A tryptophan on a strand is the landmark of this site on a polyketide cyclase from Chloroflexota. The surrounding surface includes acidic side chains, loops bearing phenylalanine and proline, and a helix that mixes polar and nonpolar residues.

The target's sequence is: MPQAQASIVIARDPDRIFAITNDIARWPELFKEYRGARVLSFERDGRFARIEFELTNEEGETWQSWRILDYAKREAIAQRGNPKFPFFYMHLTWTYQPVDGGVLMTWIQDFEMDPKAPVSNEQVLKRMTNHMQSNQEHFKAILEAMPETAL

The starting design is an 83-residue minibinder: SVDENEKALVNLFNPYMEGVSPEAKKIIIKFALEKEEELVEVAADHPDNPEKYVKLFLKIVDEIDALLEKYGGKKSPLGKIVR

The two are predicted to dock like this:
């Protein structure tokens, strides 16, 4: 079962990093590829929250997604919705483990490529892992440079 | 590997390359190999963006169909995968 995983230590408070990296409206500040991000609903029932949201790419196209937060475990899960092609499925898990000096942020992407897609699991896995690592370095640089009052 | 990828592309396109010369088949398959790398990049770099892959895929299919028609082949049904 193909799984891409990358981890990085961010030298900041774990609860603040969990909160800011899951603050969907701020994703255009954290991801280069999003021109916009809009929260459609936020429903929290103590330990868990469900977020429905809309992302806009640099070409102005939009799609909806969802995310579930677990505030006790400091975890987030999401899945790619339709259209899923070229993926047969894509499940995302973000975890946040307190460590000496900050938080270990781990991104886990479980996927399989659609059998009809002209790309293989192995081709995508290799590149995806490197791309996740590059994005995590970008997150770290931004989040560690922010003043404490902006977290 | 490159050899395994090339073999898969030959098998995929052979039904649409009947009547295409061996030299033209090499041109078509080389083009397809180069474009497959672009598809891998978009799938891996933008896994949550549903439109980016599909648009690139359809553009590449159009380009391959043009090569197939130029060299005496048939249009492929590949564009229908995303319909």
């Amino acid at each position: 079962m193909p799984q891409a995983q990358a981890s990085i230590v961010i030298a900041r408070d774990p609860d603040r990093i969990f909160a800011i990296t899951n603050d969907i409206a701020r994703w255009p500040e954290l991801f280069k590829e999003y021109r916009g991000a809009r929260v459609l609903s936020f429903e929290r029932d103590g330990r868990f929250a469900r977020i429905e949201f809309e992302l806009t790419n640099e070409e102005g196209e939009t799609w909806q997604s969802w995310r579930i937060l677990d505030y006790a475990k400091r975890e987030a899960i999401a899945q790619r919705g339709n259209p899923k092609f070229p993926f047969f499925y894509m499940h995302l898990t973000w975890t946040y483990q307190p460590v000496d000096g900050g938080v270990l942020m781990t991104w886990i992407q479980d996927f399989e490529m659609d059998p009809k897609a002209p790309v293989s699991n192995e081709q995508v896995l290799k590149r995806m892992t490197n791309h996740m690592q590059s994005n995590q370095e970008h997150f770290k640089a931004i989040l560690e440079a922010m003043p404490e009052t902006a977290l | 590997s490159v050899d395994e990828n090339e073999k898969a592309l030959v098998n995929l396109f052979n039904p649409y390359m009947e009547g295409v010369s061996p030299e033209a088949k090499k041109i078509i398959i080389k083009f397809a190999l180069e474009k497959e790398e672009e598809l891998v990049e978009v799938a891996a770099d933008h896994p949550d963006n549903p439109e980016k892959y599909v648009k690139l895929f359809l553009k590449i299919v159009d380009e391959i169909d043009a090569l197939l028609e130029k060299y005496g082949g048939k249009k492929s049904p590949l564009g229908k995968i995303v319909r």

The loop between the binder's second and third helices lies against that tryptophan, W63. Every structure and binding outcome here is a computational estimate, and none has been measured. Each trial edits the working design, meaning the best binder so far.

## Trial 1

Problem: In the binder's loop, D48 hydrogen-bonds to target Y34 and, through backbone, W63, while sitting near the like-charged E33. Binder Y53, in helix 3, rests on target F85 and P86. Should D48W with Y53L be considered a downgrade?

Solution: Yes, a predicted downgrade, and the starting design stays. No reliable bound arrangement emerges. Tryptophan removes a possible repulsion, but its bulk may disrupt the loop's hydrogen bonds.

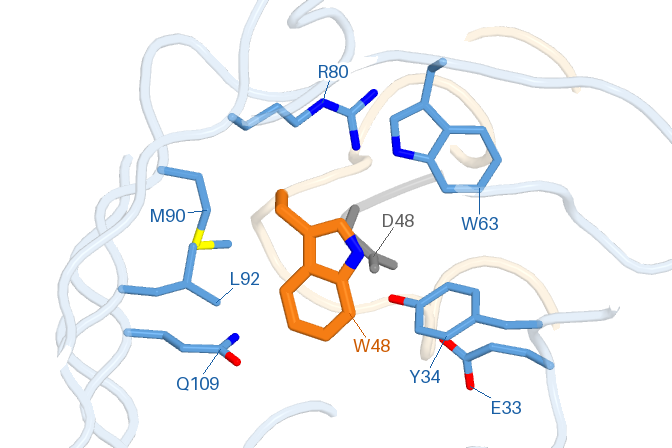
D48W laid onto the earlier pose near target E33, Y34 and W63, with the old side chain gray, the new one orange and target residues blue. Here and below, any dashes link polar atoms that lie close in one sampled model; the text goes by what most predictions agree on, which may be fewer bonds.

## Trial 2

Problem: Binder E41, in helix 2, lies against target R127, while L58, in helix 3, has no steady partner. How do E41D and L58E alter recognition of the target?

Solution: Predicted recognition worsens, and the binder's placement is uncertain. Aspartate may be too short to reach the arginine, or a charge replacing leucine may unsettle the binder's fold.

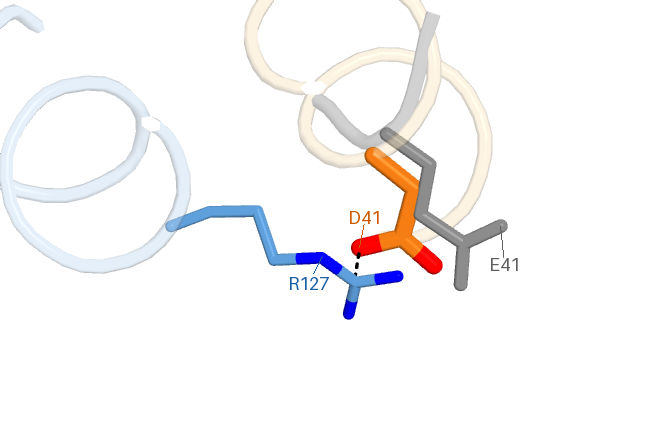
E41D beside target R127.

## Trial 3

Problem: On binder helix 2, V40 meets target V119, Q123 and V124, and E41 meets target R127. We need a binder at least as good as the working design. Does V40F with E41Q clear that bar?

Solution: No, it is predicted to fall short, with no trustworthy contacts to inspect. Phenylalanine may crowd the valine's space, while glutamine gives up a negative charge beside the arginine.

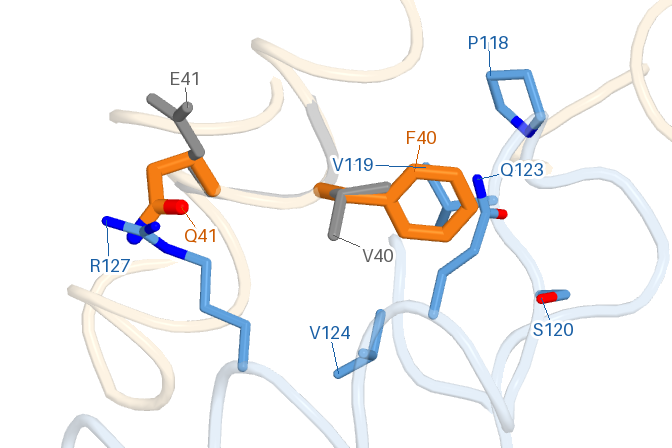
V40F and E41Q laid onto the earlier pose near target V119, Q123, V124 and R127.

## Trial 4

Problem: Binder V40 faces target V119 and V124, and F57, in helix 3, touches target P118. Do V40F and F57V improve affinity?

Solution: No, predicted affinity drops, and the complex is poorly defined. Exchanging a small and a large hydrophobic residue preserves composition, but could overfill one spot and leave a gap at the other.

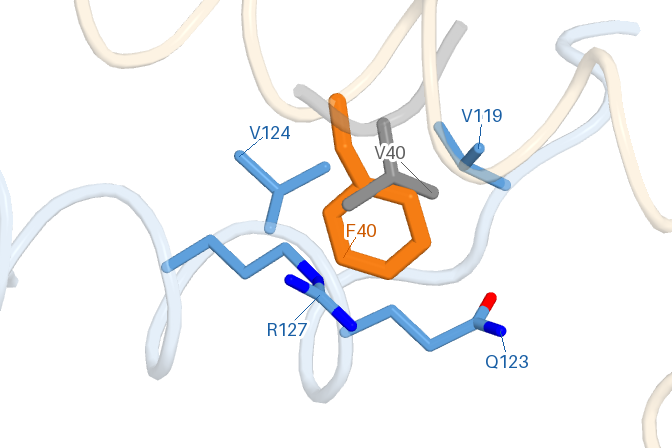
V40F among target V119, Q123, V124 and R127.

## Trial 5

Problem: Binder D45 ends helix 2, with a salt bridge to target R127 and a backbone hydrogen bond to H131. Binder Y53 covers target F85 and P86. Is D45S with Y53I a downgrade?

Solution: Yes, the computation makes it a downgrade and leaves the new contacts unclear. Serine cannot form a salt bridge and isoleucine has no flat ring, so either loss could matter.

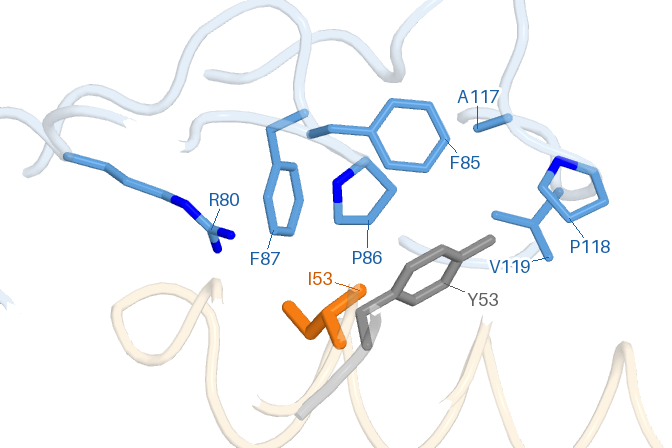
Y53I near target F85, P86 and P118.

## Trial 6

Problem: Binder A44, in helix 2, nestles among target V124, R127 and M128, while binder Y53 leans on target F85 and P86. How do A44T and Y53F alter recognition?

Solution: Modelled recognition worsens, without a dependable pose. Threonine's branched side chain may fit poorly in alanine's place and is less suited to a helix, but its effect cannot be separated from losing tyrosine's hydroxyl.

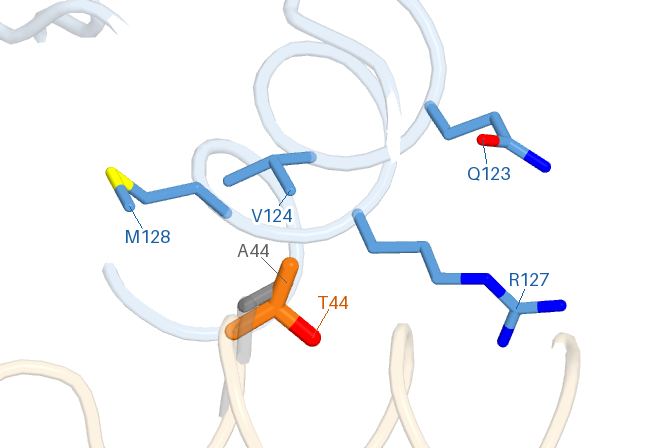
A44T among target V124, R127 and M128.

## Trial 7

Problem: In binder helix 2, L39 only grazes target P118 and V119, and E41 adjoins target R127. Does L39K with E41F at least match the working design?

Solution: No, it falls short in the prediction, and no clear binding mode appears. Putting a charge near nonpolar residues while removing the acid beside an arginine plausibly mismatches both surfaces.

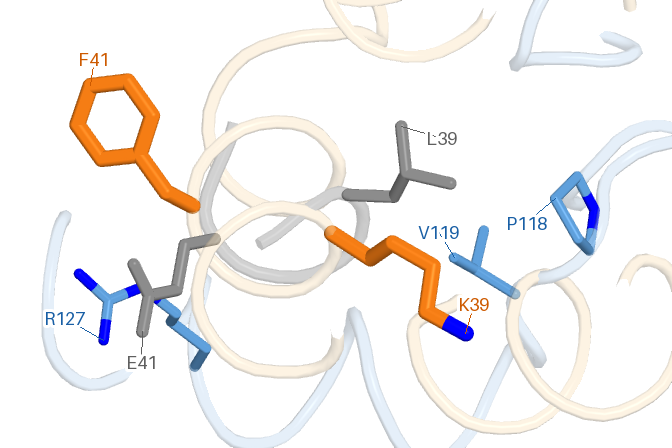
L39K and E41F laid onto the earlier pose near target P118, V119 and R127.

## Trial 8

Problem: Binder L39 skims target P118 and V119, and binder D45 pairs with target R127. Do L39Y and D45R improve affinity?

Solution: No, affinity is expected to drop. The geometry is unresolved, but charge reversal is a likely contributor, since an arginine would face another arginine where the salt bridge stood.

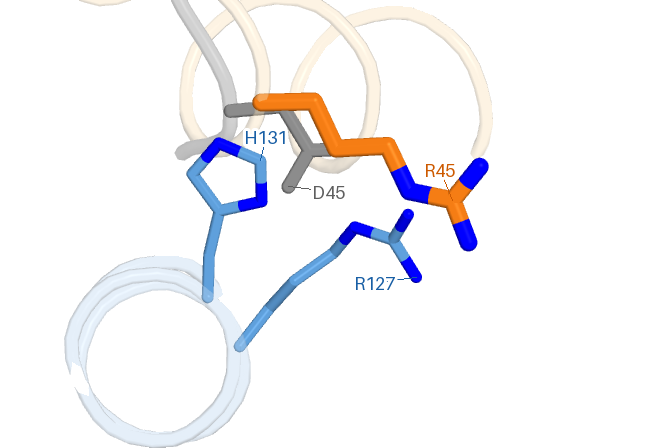
D45R laid onto the earlier pose beside target R127 and H131.

## Trial 9

Problem: Binder L39 sits at the fringe of target P118 and V119, with binder E41 against target R127. Should L39E with E41R count as a downgrade?

Solution: Yes, a computed downgrade, with no convincing placement. The new arginine may repel target R127, and the new glutamate would find no charged partner in proline or valine.

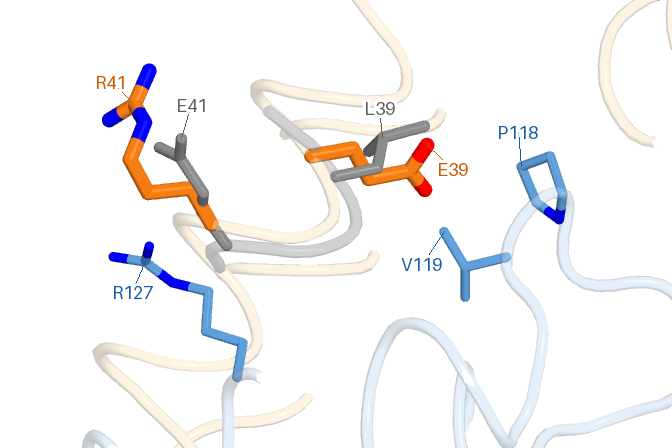
L39E and E41R laid onto the earlier pose near target P118, V119 and R127.

## Trial 10

Problem: Binder A44 fits against target V124, R127 and M128, and K52, opening helix 3, forms a salt bridge with target E59. What do A44N and K52Y do to recognition?

Solution: Recognition is predicted to worsen, and the contacts cannot be read reliably. Asparagine, like threonine, may be too large or polar for position 44, while tyrosine forfeits the charge pair.

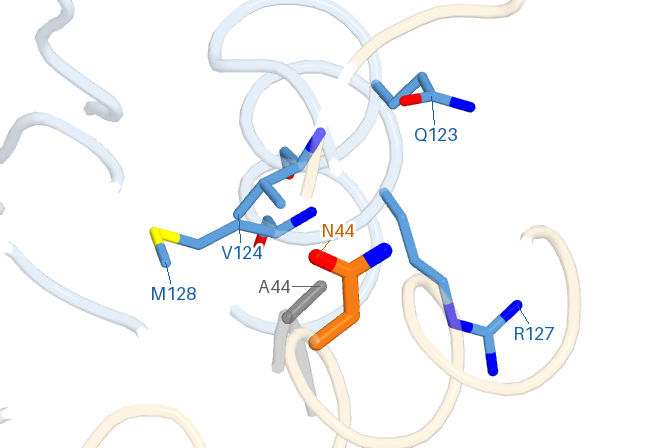
A44N laid onto the earlier pose among target V124, R127 and M128.

## Trial 11

Problem: Binder V40 contacts target V119, Q123 and V124, and binder F57 contacts target P118. Is V40N with F57H at least as good as the working design?

Solution: No, the modelled variant falls short and finds no settled position. Both edits bring polar groups to largely nonpolar contacts, where they may shed water without gaining hydrogen bonds in return.

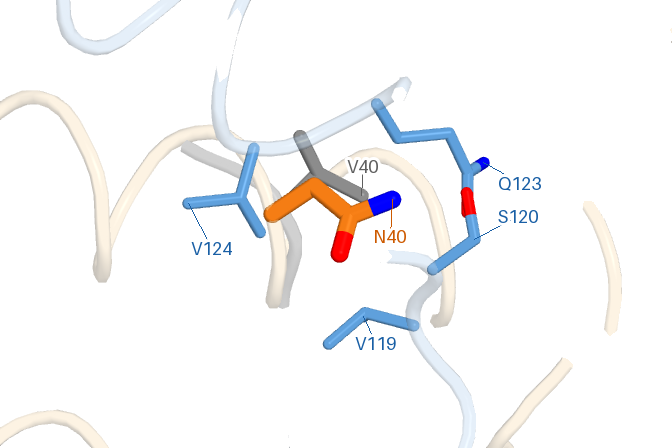
V40N laid onto the earlier pose near target V119, Q123 and V124.

## Trial 12

Problem: Binder E36, in helix 2, brushes target P118, V119 and Q123. Binder P47, in the loop, touches target F87 and makes a backbone hydrogen bond to R80. Do E36G and P47A improve affinity?

Solution: No, computed affinity drops, and the docking is doubtful. Adding glycine and removing proline both loosen a backbone, which may make the binding shape harder to hold.

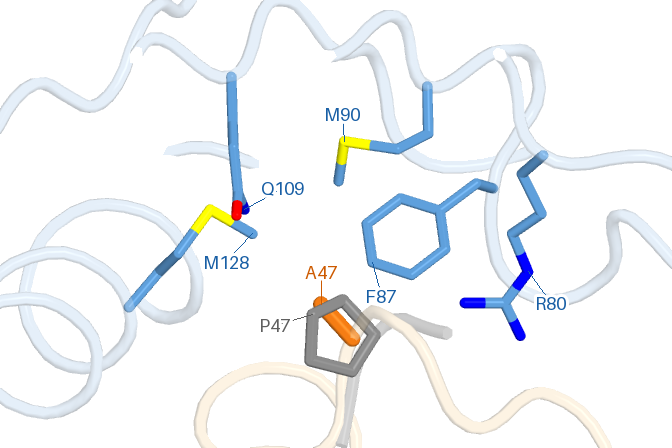
P47A near target R80 and F87.

## Trial 13

Problem: Binder loop residues N49 and P50 both lie on target W63, and P50 also reaches target P83. Is N49A with P50D a downgrade?

Solution: Yes, a predicted downgrade, so the starting design remains the working design. No firm structure explains it, but alanine offers the tryptophan less surface, and aspartate replaces a rigid nonpolar ring with a charge.

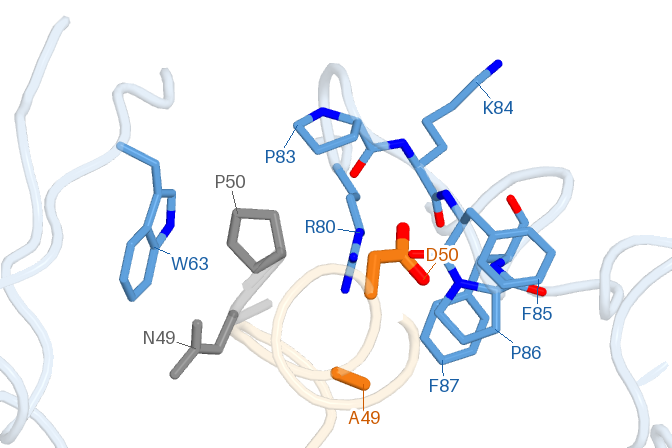
N49A and P50D laid onto the earlier pose near target W63 and P83.

## Trial 14

Problem: Binder H46, in the loop, touches target E33, and binder Y53 rests on target F85 and P86. How do H46T and Y53F alter recognition?

Solution: Predicted recognition improves greatly, and both edits enter the working design. F53 keeps tyrosine's partners and adds target P118 and V119, suggesting that a ring without a hydroxyl sits more comfortably between these nonpolar loops. T46 only brushes target R80, but binder N49 gains a backbone hydrogen bond to that arginine. Binder D48 is no longer close to the like-charged target E33, and binder E51 stops packing against target E61.

Either edit could contribute. Since Y53F also appears in trial 6, A44T now looks the likelier liability there.

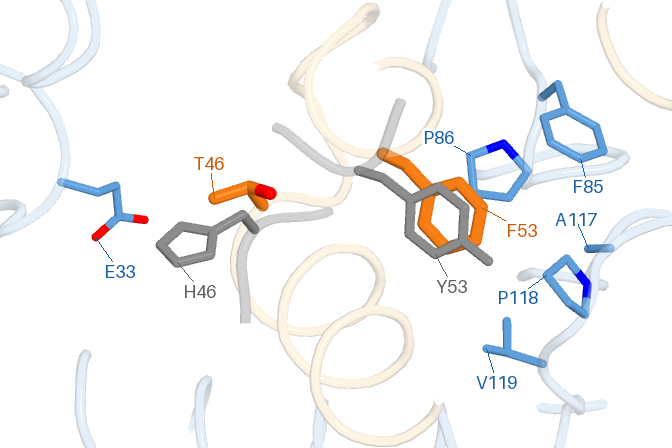
H46T and Y53F with target E33, F85, P86, P118 and V119.

## Trial 15

Problem: Binder E36 now hydrogen-bonds to target Q123, and binder F53 spans target F85, P86, P118 and V119. Does E36Q with F53Y clear the bar set by the new working design?

Solution: No, it is predicted to fall far short, and neither edit is kept. Q36 retains the bond to target Q123 and adds one to the backbone of P118, and binder K55 gains packing against target E61. Y53, however, loses target P118 and V119. The restored hydroxyl may cost more than the added contacts repay.

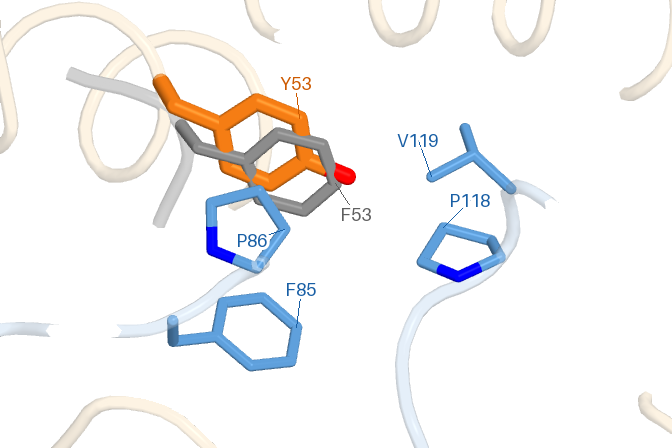
F53Y with target F85, P86, P118 and V119.

## Trial 16

Problem: Binder F53 bridges the target's F85 and P118 loops, while I81, in helix 4, touches target F85 and K116. Do F53Y and I81L improve affinity?

Solution: No, predicted affinity drops, and the working design stands. L81 keeps isoleucine's partners, whereas Y53 again loses target P118 and V119. Other contacts shift too, including a loss of packing between binder D48 and target W63, but the repeated pattern points toward the tyrosine.

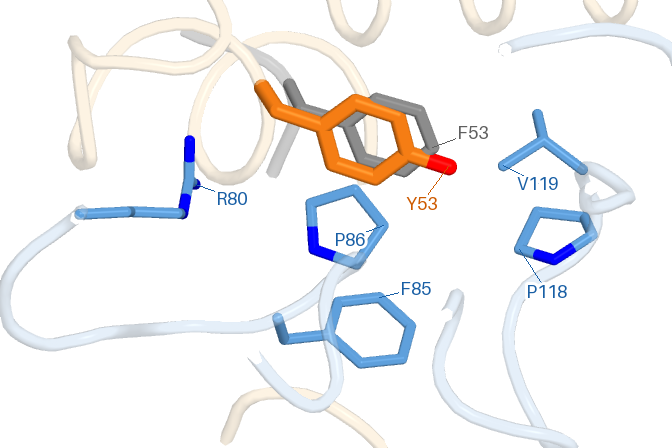
F53Y near target R80, F85, P86, P118 and V119.

## Trial 17

Problem: Binder A8, in helix 1, makes no consistent target contact, and binder E36 hydrogen-bonds to target Q123. Should A8V with E36Q be considered a downgrade?

Solution: No, it is a predicted upgrade, and both edits are carried forward. V8 reaches target P118, V119 and S120. More of helix 1 joins in: S1 makes a backbone hydrogen bond to target E122, N5 meets target Q123, and L9 meets target P118. Binder Q36 holds target Q123 and bonds to the backbone of P118, its amide supplying a donor that glutamate lacks.

These gains apparently outweigh losing binder K52's salt bridge to target E59 and binder F53's contact with target V119. Valine may be what recruits helix 1, though neither edit is tested alone. Q36's presence here also casts further suspicion on F53Y in trial 15.

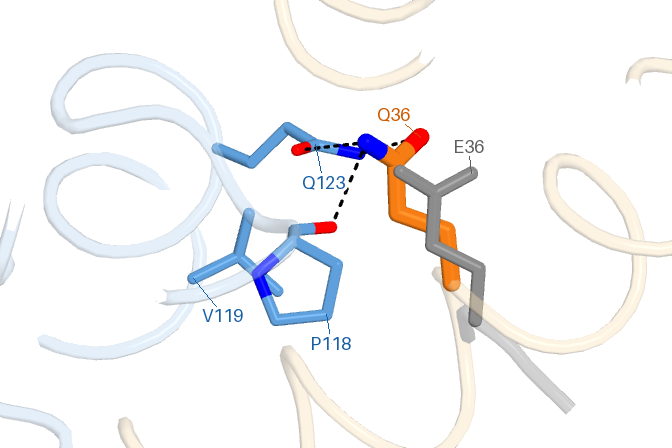
E36Q beside target P118, V119 and Q123.

## Trial 18

Problem: Binder N5 lies against target Q123, and binder Q36 hydrogen-bonds to both that residue and the backbone of target P118. How do N5D and Q36D alter recognition?

Solution: Predicted recognition worsens sharply, leaving no credible pose, and the edits are dropped. Aspartate is shorter than glutamine and cannot donate a hydrogen bond to a backbone carbonyl. Two new acids near target Q123 might also repel each other.

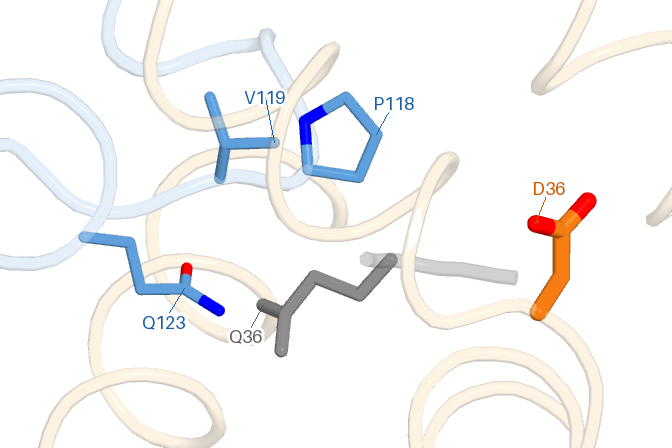
Q36D laid onto the earlier pose near target P118, V119 and Q123.

## Trial 19

Problem: Binder N5 touches target Q123, and E51, in the binder's loop, sits near the like-charged target E61. Does N5D with E51Q at least equal the working design?

Solution: Yes, it roughly matches it in the prediction, though the working design is retained. D5 keeps its contact with target Q123 and adds a hydrogen bond, while Q51 rests against target E61 without the charge conflict. Lost packing of binder V40 on target R127 and binder D48 on target W63 may offset these gains. Tolerance of N5D here suggests that Q36D, alone or in combination, is behind the drop in trial 18.

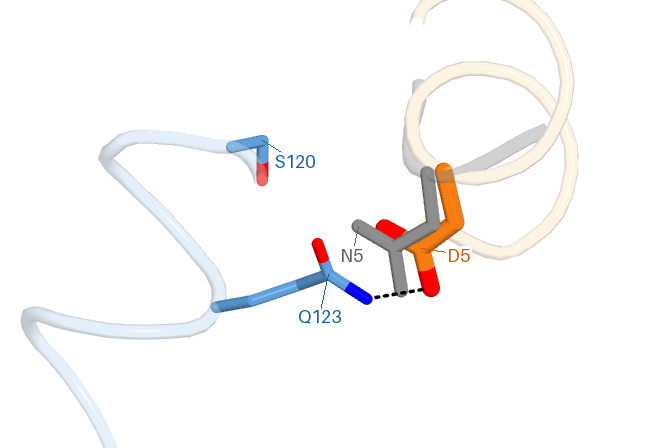
N5D beside target S120 and Q123.

## What the target wants

The best design overall comes from trial 17 and carries A8V, E36Q, H46T and Y53F: SVDENEKVLVNLFNPYMEGVSPEAKKIIIKFALEKQEELVEVAADTPDNPEKFVKLFLKIVDEIDALLEKYGGKKSPLGKIVR

It is predicted to bind far better than the starting design, with a confidently modelled interface.

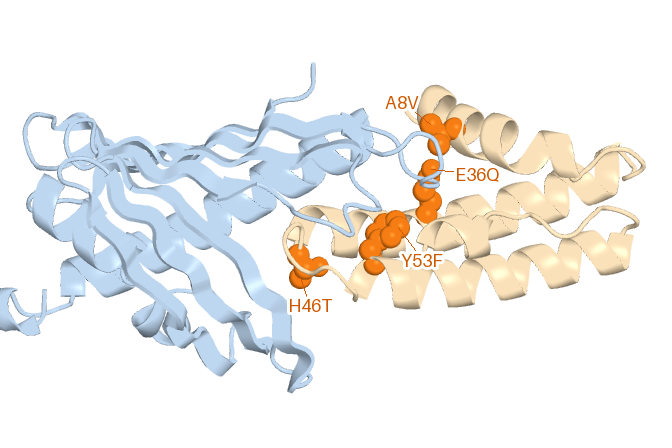
The whole final complex, with the target pale blue, the binder pale orange and side chains that differ from the start as orange spheres.

The predictions favor nonpolar cover for the target's two hydrophobic loops. Binder V8, L9, L12, L39 and F57 gather around target P118, while binder F53, F57 and V82 meet target F85. Phenylalanine appears preferable to tyrosine at position 53, and glutamine at 36 offers the reach and hydrogen-bond donor to link target Q123 and the P118 backbone.

Along the target's helix, the favored binder keeps compact V40 and A44, with acidic E41 and D45 facing target R127. Its loop carries threonine at 46, sets P47 against target F87, and lays D48, N49 and P50 on target W63.

The predictions discourage bulky or polar replacements at binder positions 40 and 44, positive charge at 41 and 45, aspartate at 36, and removal of the loop prolines. Because every edit is tried with a partner, each of these preferences remains an inference.